Student: The target is a phage tail assembly protein from Klebsiella pneumoniae: MTESKTIPGNTAEIKLDFPFTTLGGVEISTVTMRSPTVRDRLINLKSNKPESDATLDLIANLCGLEASDLMNMEVSDYFLLEKQFNVFLLPLAKRAKVK

The starting antibody Fv, numbered sequentially along its heavy (HC) and light (LC) chains, is: VH: QVQLKQSGPGLVQPSQSLSITCTVSGFLLDLYNVHWVRQSPGKGLEWLGVIEFDGDTEYNTPFTSRLSINKDNSKSQVFFKMNSLQSNDTAIYYCARPYLVNPGVLLYWGQGTLVTVSA VL: DILLTQSPVILSVSPGERVSFSCRASQSVFGELHWYQQRTNGSPRLLIKYESVLMSGIPSRFSGSGSGTDFTLSINSVESEDIADYYCQQSFSYPLTFGAGTKLELK

Computed backbone of the complex, before any changes:
Amino acid sequence: MTESKTIPGNTAEIKLDFPFTTLGGVEISTVTMRSPTVRDRLINLKSNKPESDATLDLIANLCGLEASDLMNMEVSDYFLLEKQFNVFLLPLAKRAKVK
Amino acid sequence: QVQLKQSGPGLVQPSQSLSITCTVSGFLLDLYNVHWVRQSPGKGLEWLGVIEFDGDTEYNTPFTSRLSINKDNSKSQVFFKMNSLQSNDTAIYYCARPYLVNPGVLLYWGQGTLVTVSA
Amino acid sequence: DILLTQSPVILSVSPGERVSFSCRASQSVFGELHWYQQRTNGSPRLLIKYESVLMSGIPSRFSGSGSGTDFTLSINSVESEDIADYYCQQSFSYPLTFGAGTKLELK
């Protein structure tokens, strides 16, 4: 387990409308997402996977989940995760204004 | 399955306005930016501007006074409007969707809209 | 604005030959240099991102390389389906800019 005390951005909690169970049997009703680093962006951008697969890997990693866990989510909840990722790319001053 | 479909070709009189609708499917406008690029024999491919997922816009400097990009997320439509067209505005106009992670890498393109400004 | 200069304007080659397309930037773009293919009557198609990363579904005969300001797209054995215009594009700063293109044609 990595014990990092410094995060280059914020973390956010996303409450799901449709809780799901991971392949490891963990029930998830709230997802915690960390802010992406430059490394996270570069790994995604330099991937030669189809865009959807690379995006799924990125979102899963930021949430501390596996891509296969996310495959069982209701898609509307998954889009909440992608939206939060977009918010993390904004300058801090703009984040509070995004609906 | 990602598609950007543009309204059809247009003949525009000098000094009039151009309007193009880009209707998208396979992604949400709440999540992705949409760029506009035109292609003409004289200037080649030329970036015009972008509407961001949050509704903010950026325009290329020569167009700031006459270009307006808006969208309706619920209709999956982006609206491109350019005023005061002249003959050198004759071009094929494209909407394009970038990567989520890098808004400058244009992955999916519309089919293009040929716009002819009469002499 | 960052100027991208492509050379040559036209490449005429026989099938099976190796061909290289040159793109030079007026300043460093820090690896944010991308290549597009455009066939007659088609929209641009992203081939290579970040100098050298081949897009999914693009044949392995295509490759990209570069450093700082000098960038190269290569096809190691040209096929008839490769006939198109090829453009470089930088995403380092707004405005996004494109090269003027290189036309690939068969002899």

Every gain, loss or lack of change discussed here, like every structure, is a computed estimate and not a measurement.

What does HC F53->W do?

Tutor: It is predicted to be highly advantageous, and this variant becomes the parent for further replacements. In CDR-H2, phenylalanine rests against target N86 and L90. Tryptophan keeps both and also reaches K83, V87 and V98. Its larger ring probably covers a mostly hydrophobic patch that phenylalanine only partly occupies.

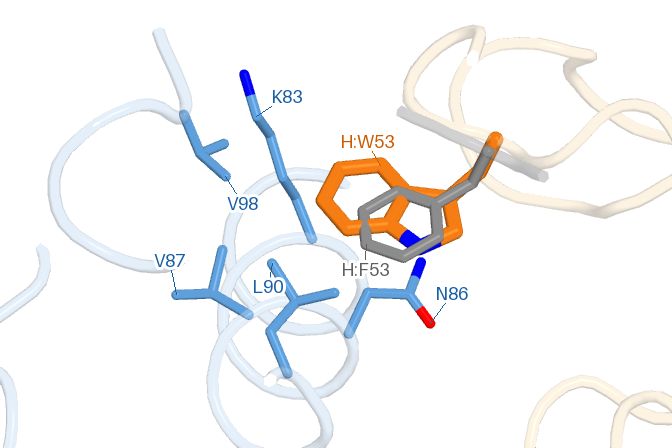
HC F53->W, with the old side chain in gray, the new one in orange, and target K83, N86, V87, L90 and V98 in blue. Here and below, any dashes link polar atoms that lie close in one sampled model; the discussion ignores those that don't recur across predictions.

Student: What about HC R97->K, in CDR-H3?

Tutor: This variant is predicted to bind more weakly, so the parent stays. Lysine preserves arginine's salt bridge to target E51. Elsewhere, HC L100 gains a backbone hydrogen bond to E51 but loses target E82, and HC W53 loses target V87. Charge alone seems insufficient; arginine's reach and broad, flat tip may also matter.

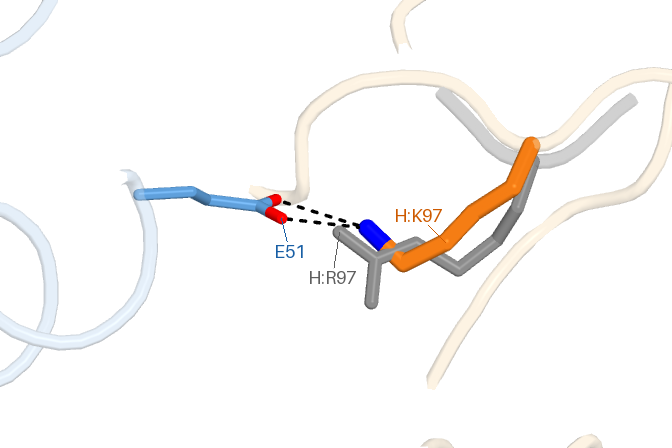
HC R97->K beside target E51.

Student: And HC R97->Q?

Tutor: Glutamine is predicted to be damaging, and arginine remains. The salt bridge to target E51 disappears, with no stable contact in its place. A neutral amide presumably makes a poor substitute for arginine opposite this carboxylate.

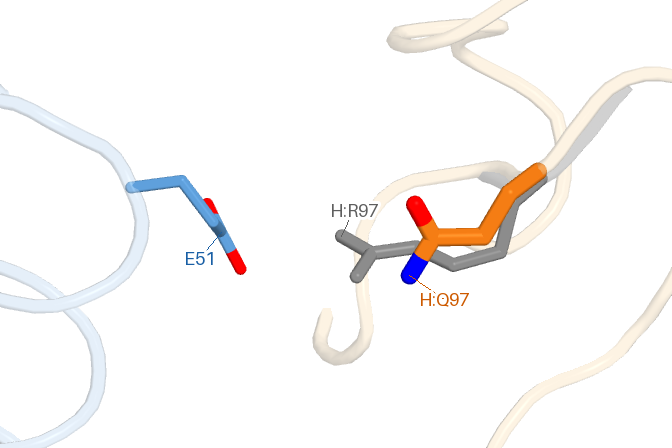
HC R97->Q beside target E51.

Student: How does HC N102->A fare?

Tutor: It is predicted to be tolerated, with no clear gain, so it is not adopted. Both residues lie against target L45, which suggests that the amide at this CDR-H3 position adds little.

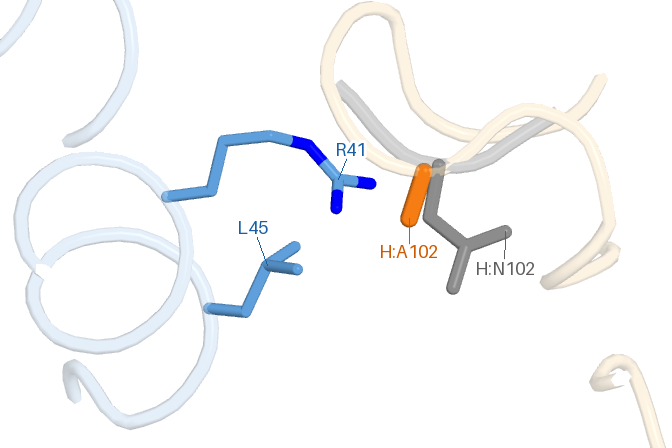
HC N102->A with target R41 and L45.

Student: What happens with HC L31->Y, in CDR-H1?

Tutor: Predicted binding is much weaker, and the parent stands. Leucine contacts target F79, E82 and K83, while its backbone hydrogen-bonds to N86. Tyrosine retains all of these except E82. The long, rigid ring may fit poorly against this helix, though so small a contact change does not fully explain so large a drop.

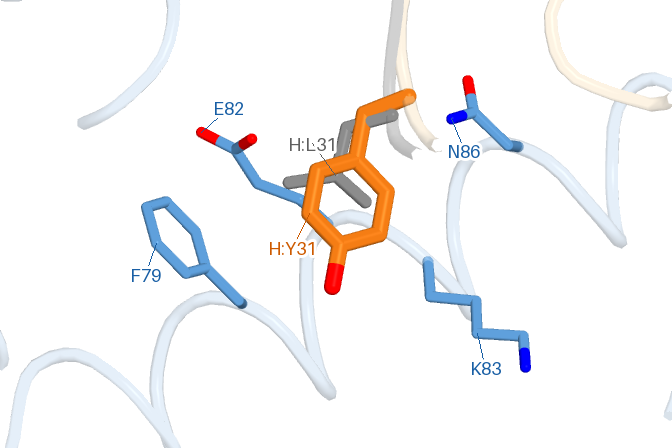
HC L31->Y with target F79, E82, K83 and N86.

Student: Suppose HC L31->I comes together with HC V101->G.

Tutor: The pair is predicted to bind more tightly and becomes the parent. Isoleucine keeps target F79, E82 and the backbone bond to N86, while giving up K83. In CDR-H3, valine has a backbone bond to target R41 and lies against R41, N44, L45 and F85; glycine only grazes R41, F85, N86 and L89. The contacts alone do not explain the gain. Glycine might let the loop settle more comfortably, but neither replacement can be credited separately.

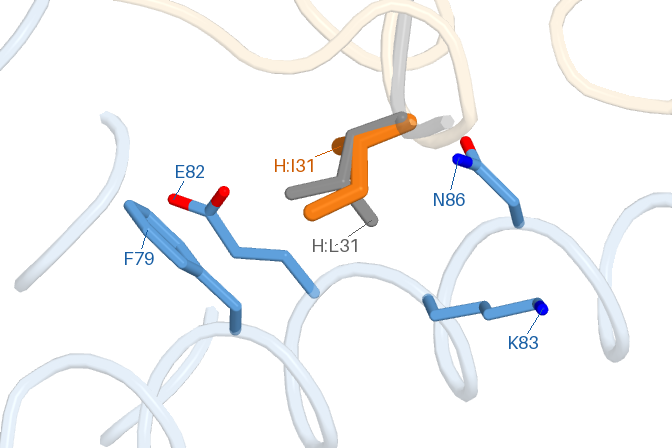
HC L31->I with target F79, E82, K83 and N86.

Student: What does HC L100->F do?

Tutor: It is predicted to be advantageous and is carried forward. Leucine at this CDR-H3 position touches target E82 and F85. Phenylalanine adds E51, T55, L58 and I59, along with a backbone hydrogen bond to E51, and neighbouring HC Y99 gains contact with target N44 and L45. The ring appears to fill a largely hydrophobic pocket between helices more completely.

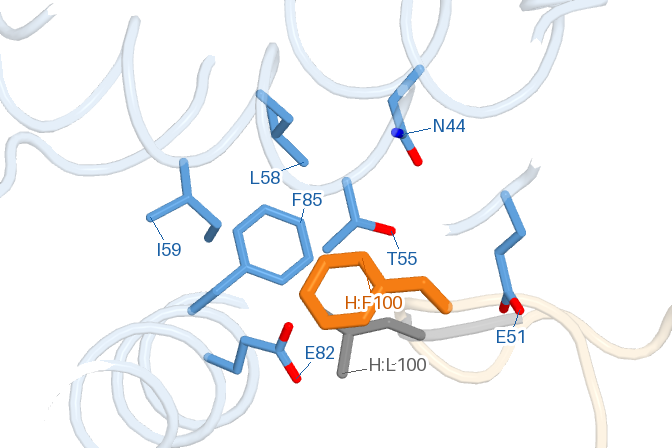
HC L100->F among target N44, E51, T55, L58, I59, E82 and F85.

Student: How about HC Y32->M?

Tutor: The variant is predicted to bind more weakly and is set aside. Either residue at this CDR-H1 position only brushes target E51, but HC Y99 loses its contact with target N44. Tyrosine may help indirectly, by supporting CDR-H3.

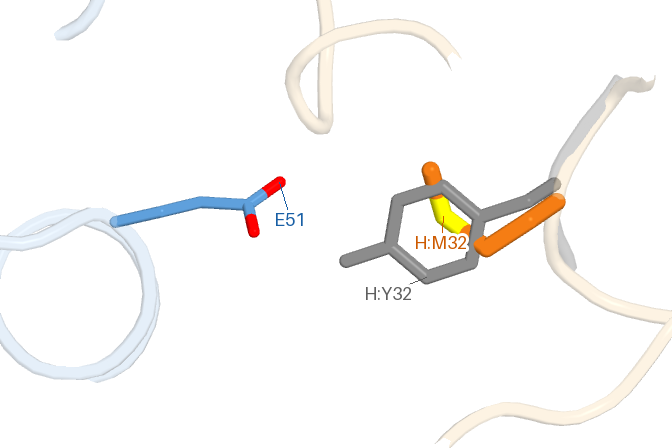
HC Y32->M near target E51.

Student: And HC Y99->R combined with HC F100->L?

Tutor: That combination is predicted to be severely damaging, so the parent is unchanged. HC Y99 hydrogen-bonds to the backbone of target N44 and rests against N44, L45 and E51, whereas arginine keeps only E51. Leucine at HC 100 retreats to target E82 and F85, and HC P103 loses target L45. Undoing the earlier phenylalanine gain probably contributes, but arginine's share is not isolated.

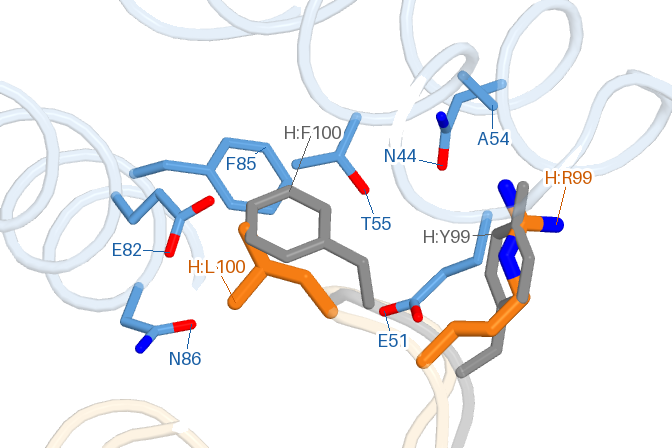
HC Y99->R and HC F100->L with target N44, E51, A54, T55, E82, F85 and N86.

Student: What comes of HC D56->N with HC L107->A?

Tutor: Together they are predicted to be tolerated, but they are not kept. In CDR-H2, HC 56 loses its salt bridge to target K94, as does HC D54. In CDR-H3, alanine gives up leucine's contact with target E51. HC Y99 also loses packing against target N44, and HC F100 against I59. These contacts seem to matter little here, perhaps because exposed salt bridges compete with water.

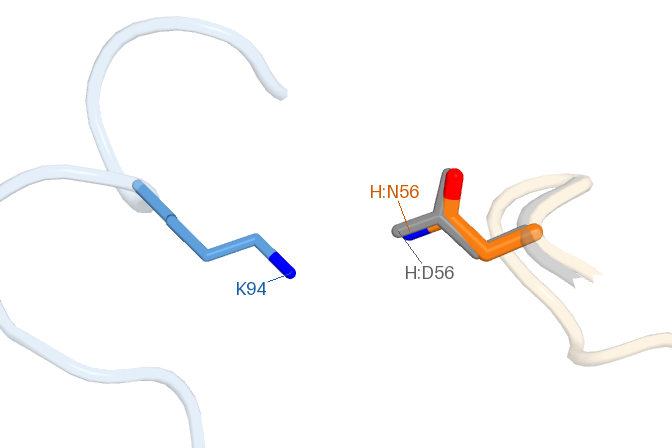
HC D56->N with target K94.

Student: What about LC K49->D?

Tutor: Weaker binding is predicted, so lysine stays. This framework residue hydrogen-bonds to the backbone of target L45 and S47, where a helix gives way to a loop. Aspartate cannot donate those bonds and hardly reaches L45. Although LC Y50 gains target L42, HC Y99 loses packing against N44 and L45, and HC F100 against L58. Lysine plausibly anchors this end of the helix through its free carbonyls.

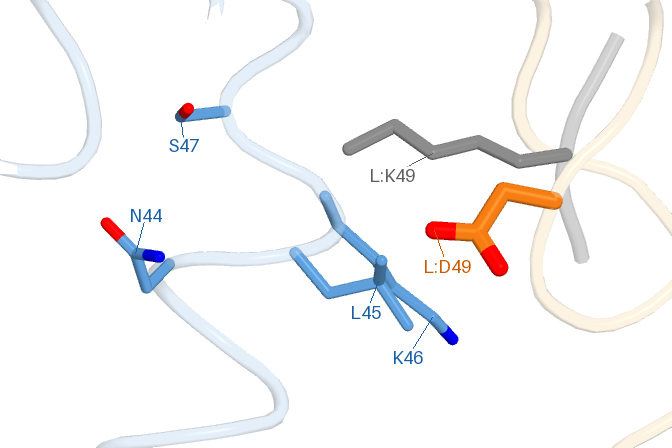
LC K49->D with target N44, L45, K46 and S47.

Student: How do HC Y99->I and LC V53->T do together?

Tutor: Predicted binding is about the same, and the parent is retained. Isoleucine loses tyrosine's hold on target N44 and only skims L45 and E51, while HC F100 loses packing against E51. In CDR-L2, threonine keeps valine's contacts with target K46 and N48 and adds a hydrogen bond to the K46 backbone. That bond might offset a loss, or isoleucine might be adequate; the pair cannot tell us which.

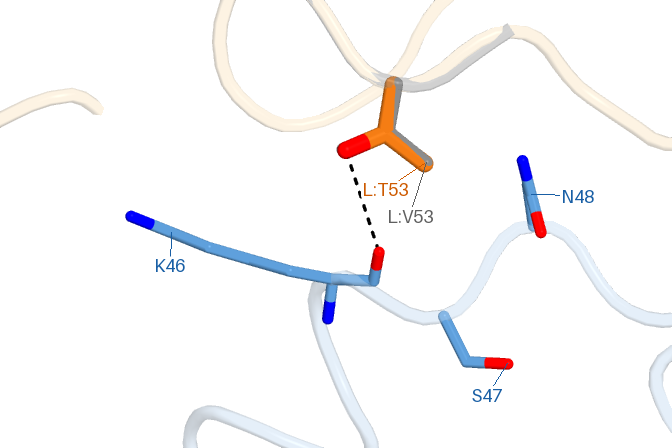
LC V53->T with target K46, S47 and N48.

Student: And HC R97->W with HC Y99->D?

Tutor: This variant is predicted to bind far more weakly and is dropped. Neither new residue can be placed reliably, so their contacts are unknown. The replacements remove the arginine that pairs with target E51 and the tyrosine that meets N44, L45 and E51. Aspartate might also repel E51, but the blame cannot be divided.

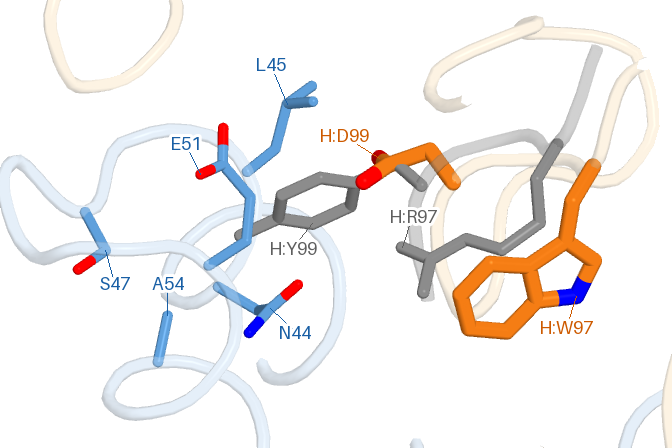
HC R97->W and HC Y99->D with target N44, L45, S47, E51 and A54.

Student: What does HC Y99->N do alone?

Tutor: It is predicted to be damaging, so tyrosine remains. Asparagine keeps target E51 but loses L45 and N44, including the backbone hydrogen bond. HC N102 takes over contact with target L45 from HC P103. Since the isoleucine-containing variant is tolerated, hydrophobic bulk may matter here as well as hydrogen bonding.

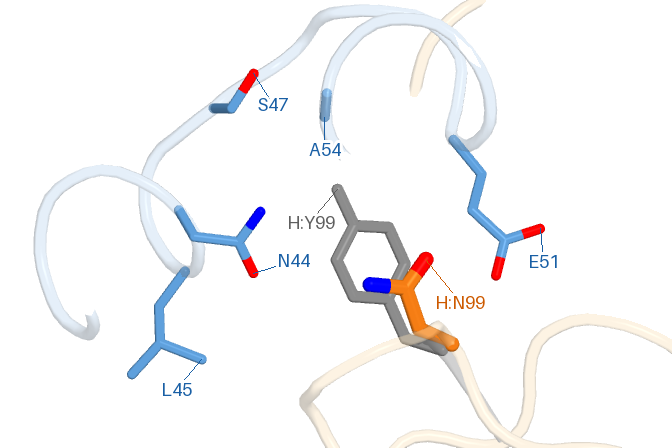
HC Y99->N with target N44, L45, S47, E51 and A54.

Student: How does HC D56->E turn out?

Tutor: The predicted effect is neutral, leaving the parent in place. Glutamate preserves the charge, yet the salt bridges from HC 56 and HC D54 to target K94 both vanish. As with the asparagine-containing variant, those bridges look dispensable.

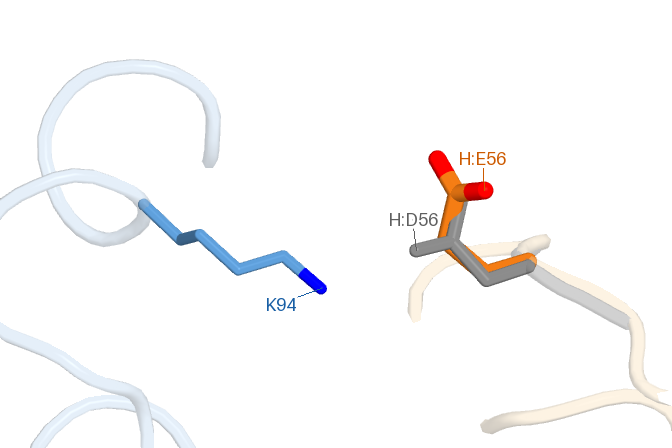
HC D56->E with target K94.

Student: What about HC Y32->Q plus HC P98->H?

Tutor: The pair is predicted to weaken binding and is not adopted. Both positions make only glancing contact with target E51, before and after. HC N102 gains a hydrogen bond to target N44, but HC Y99 loses packing against N44 and L45, and HC F100 against E51. Either replacement could be disturbing the shape of CDR-H3, which proline's rigidity may help to set.

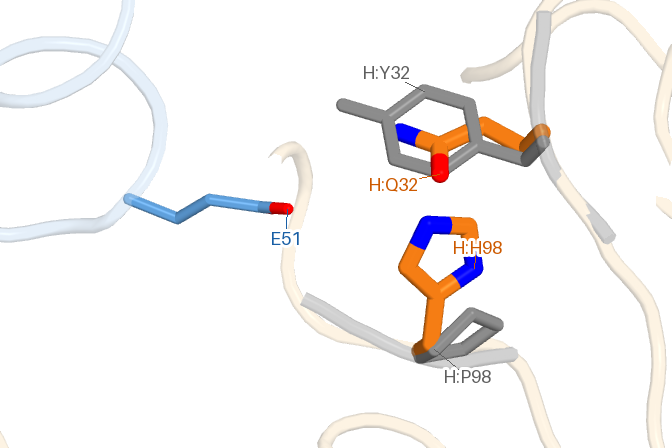
HC Y32->Q and HC P98->H near target E51.

Student: And LC K49->E?

Tutor: Glutamate is predicted to be damaging, and the parent keeps lysine. It lies against target L45 but loses the backbone bonds to L45 and S47. HC Y99 loses packing against target N44 and L45, and HC I31 trades F79 for K83. A new salt bridge from HC E52 to target K94 and a hydrogen bond from HC N102 to target R41 apparently do not compensate. Both acidic replacements suggest that this site prefers a positively charged hydrogen-bond donor.

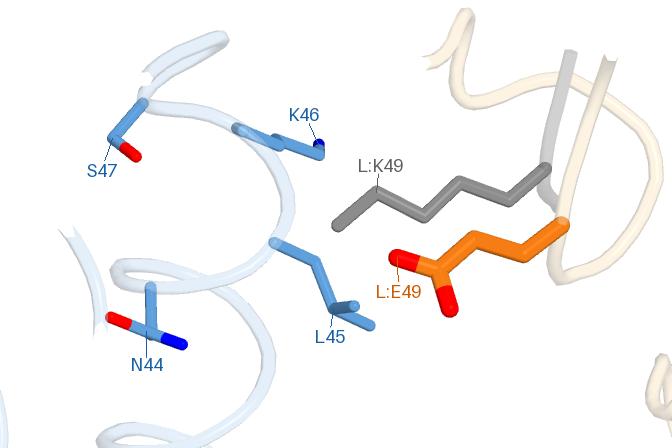
LC K49->E with target N44, L45, K46 and S47.

Student: Which design comes out best overall?

Tutor: The one carrying HC L31->I, HC F53->W, HC L100->F and HC V101->G. It is predicted to bind much more tightly than the starting Fv, with a confidently modelled interface. Its sequence is: VH: QVQLKQSGPGLVQPSQSLSITCTVSGFLLDIYNVHWVRQSPGKGLEWLGVIEWDGDTEYNTPFTSRLSINKDNSKSQVFFKMNSLQSNDTAIYYCARPYFGNPGVLLYWGQGTLVTVSA VL: DILLTQSPVILSVSPGERVSFSCRASQSVFGELHWYQQRTNGSPRLLIKYESVLMSGIPSRFSGSGSGTDFTLSINSVESEDIADYYCQQSFSYPLTFGAGTKLELK

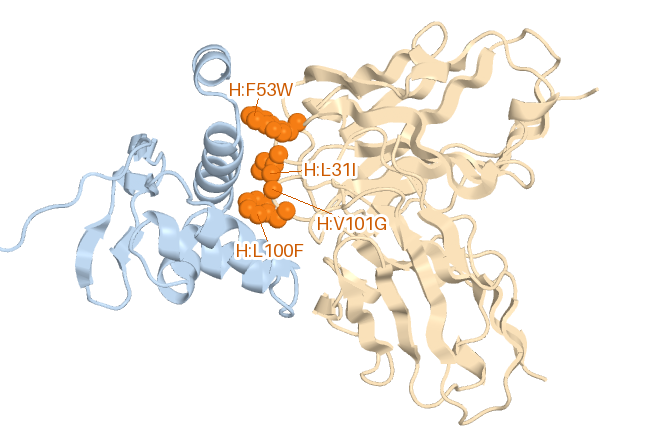
The whole final complex, with the target in pale blue, the binder in pale orange and the side chains that differ from the start as orange spheres.

Student: So what does this target want from a binder?

Tutor: The predictions favor large aromatics at two sites: tryptophan at HC 53, over target V87, L90 and V98, and phenylalanine at HC 100, among target L58, I59 and F85. They also favor arginine at HC 97, opposite target E51, and lysine at LC 49, bonding to the backbone of target L45 and S47.

Around these, HC 31 suits an aliphatic side chain against target F79 and E82, with isoleucine favored in combination with glycine at HC 101. HC 99 suits tyrosine, or possibly another hydrophobic residue, beside target N44 and L45. HC Y32 is worth keeping despite its slight contact. HC 56, HC 102, HC 107 and LC 53 appear more permissive, although the last two change only in pairs.

The predictions argue against tyrosine at HC 31, acidic residues at LC 49, asparagine at HC 99 and replacing HC R97, even with lysine. Charged residues at HC 99 and histidine at HC 98 also look risky, though that evidence comes only from paired replacements.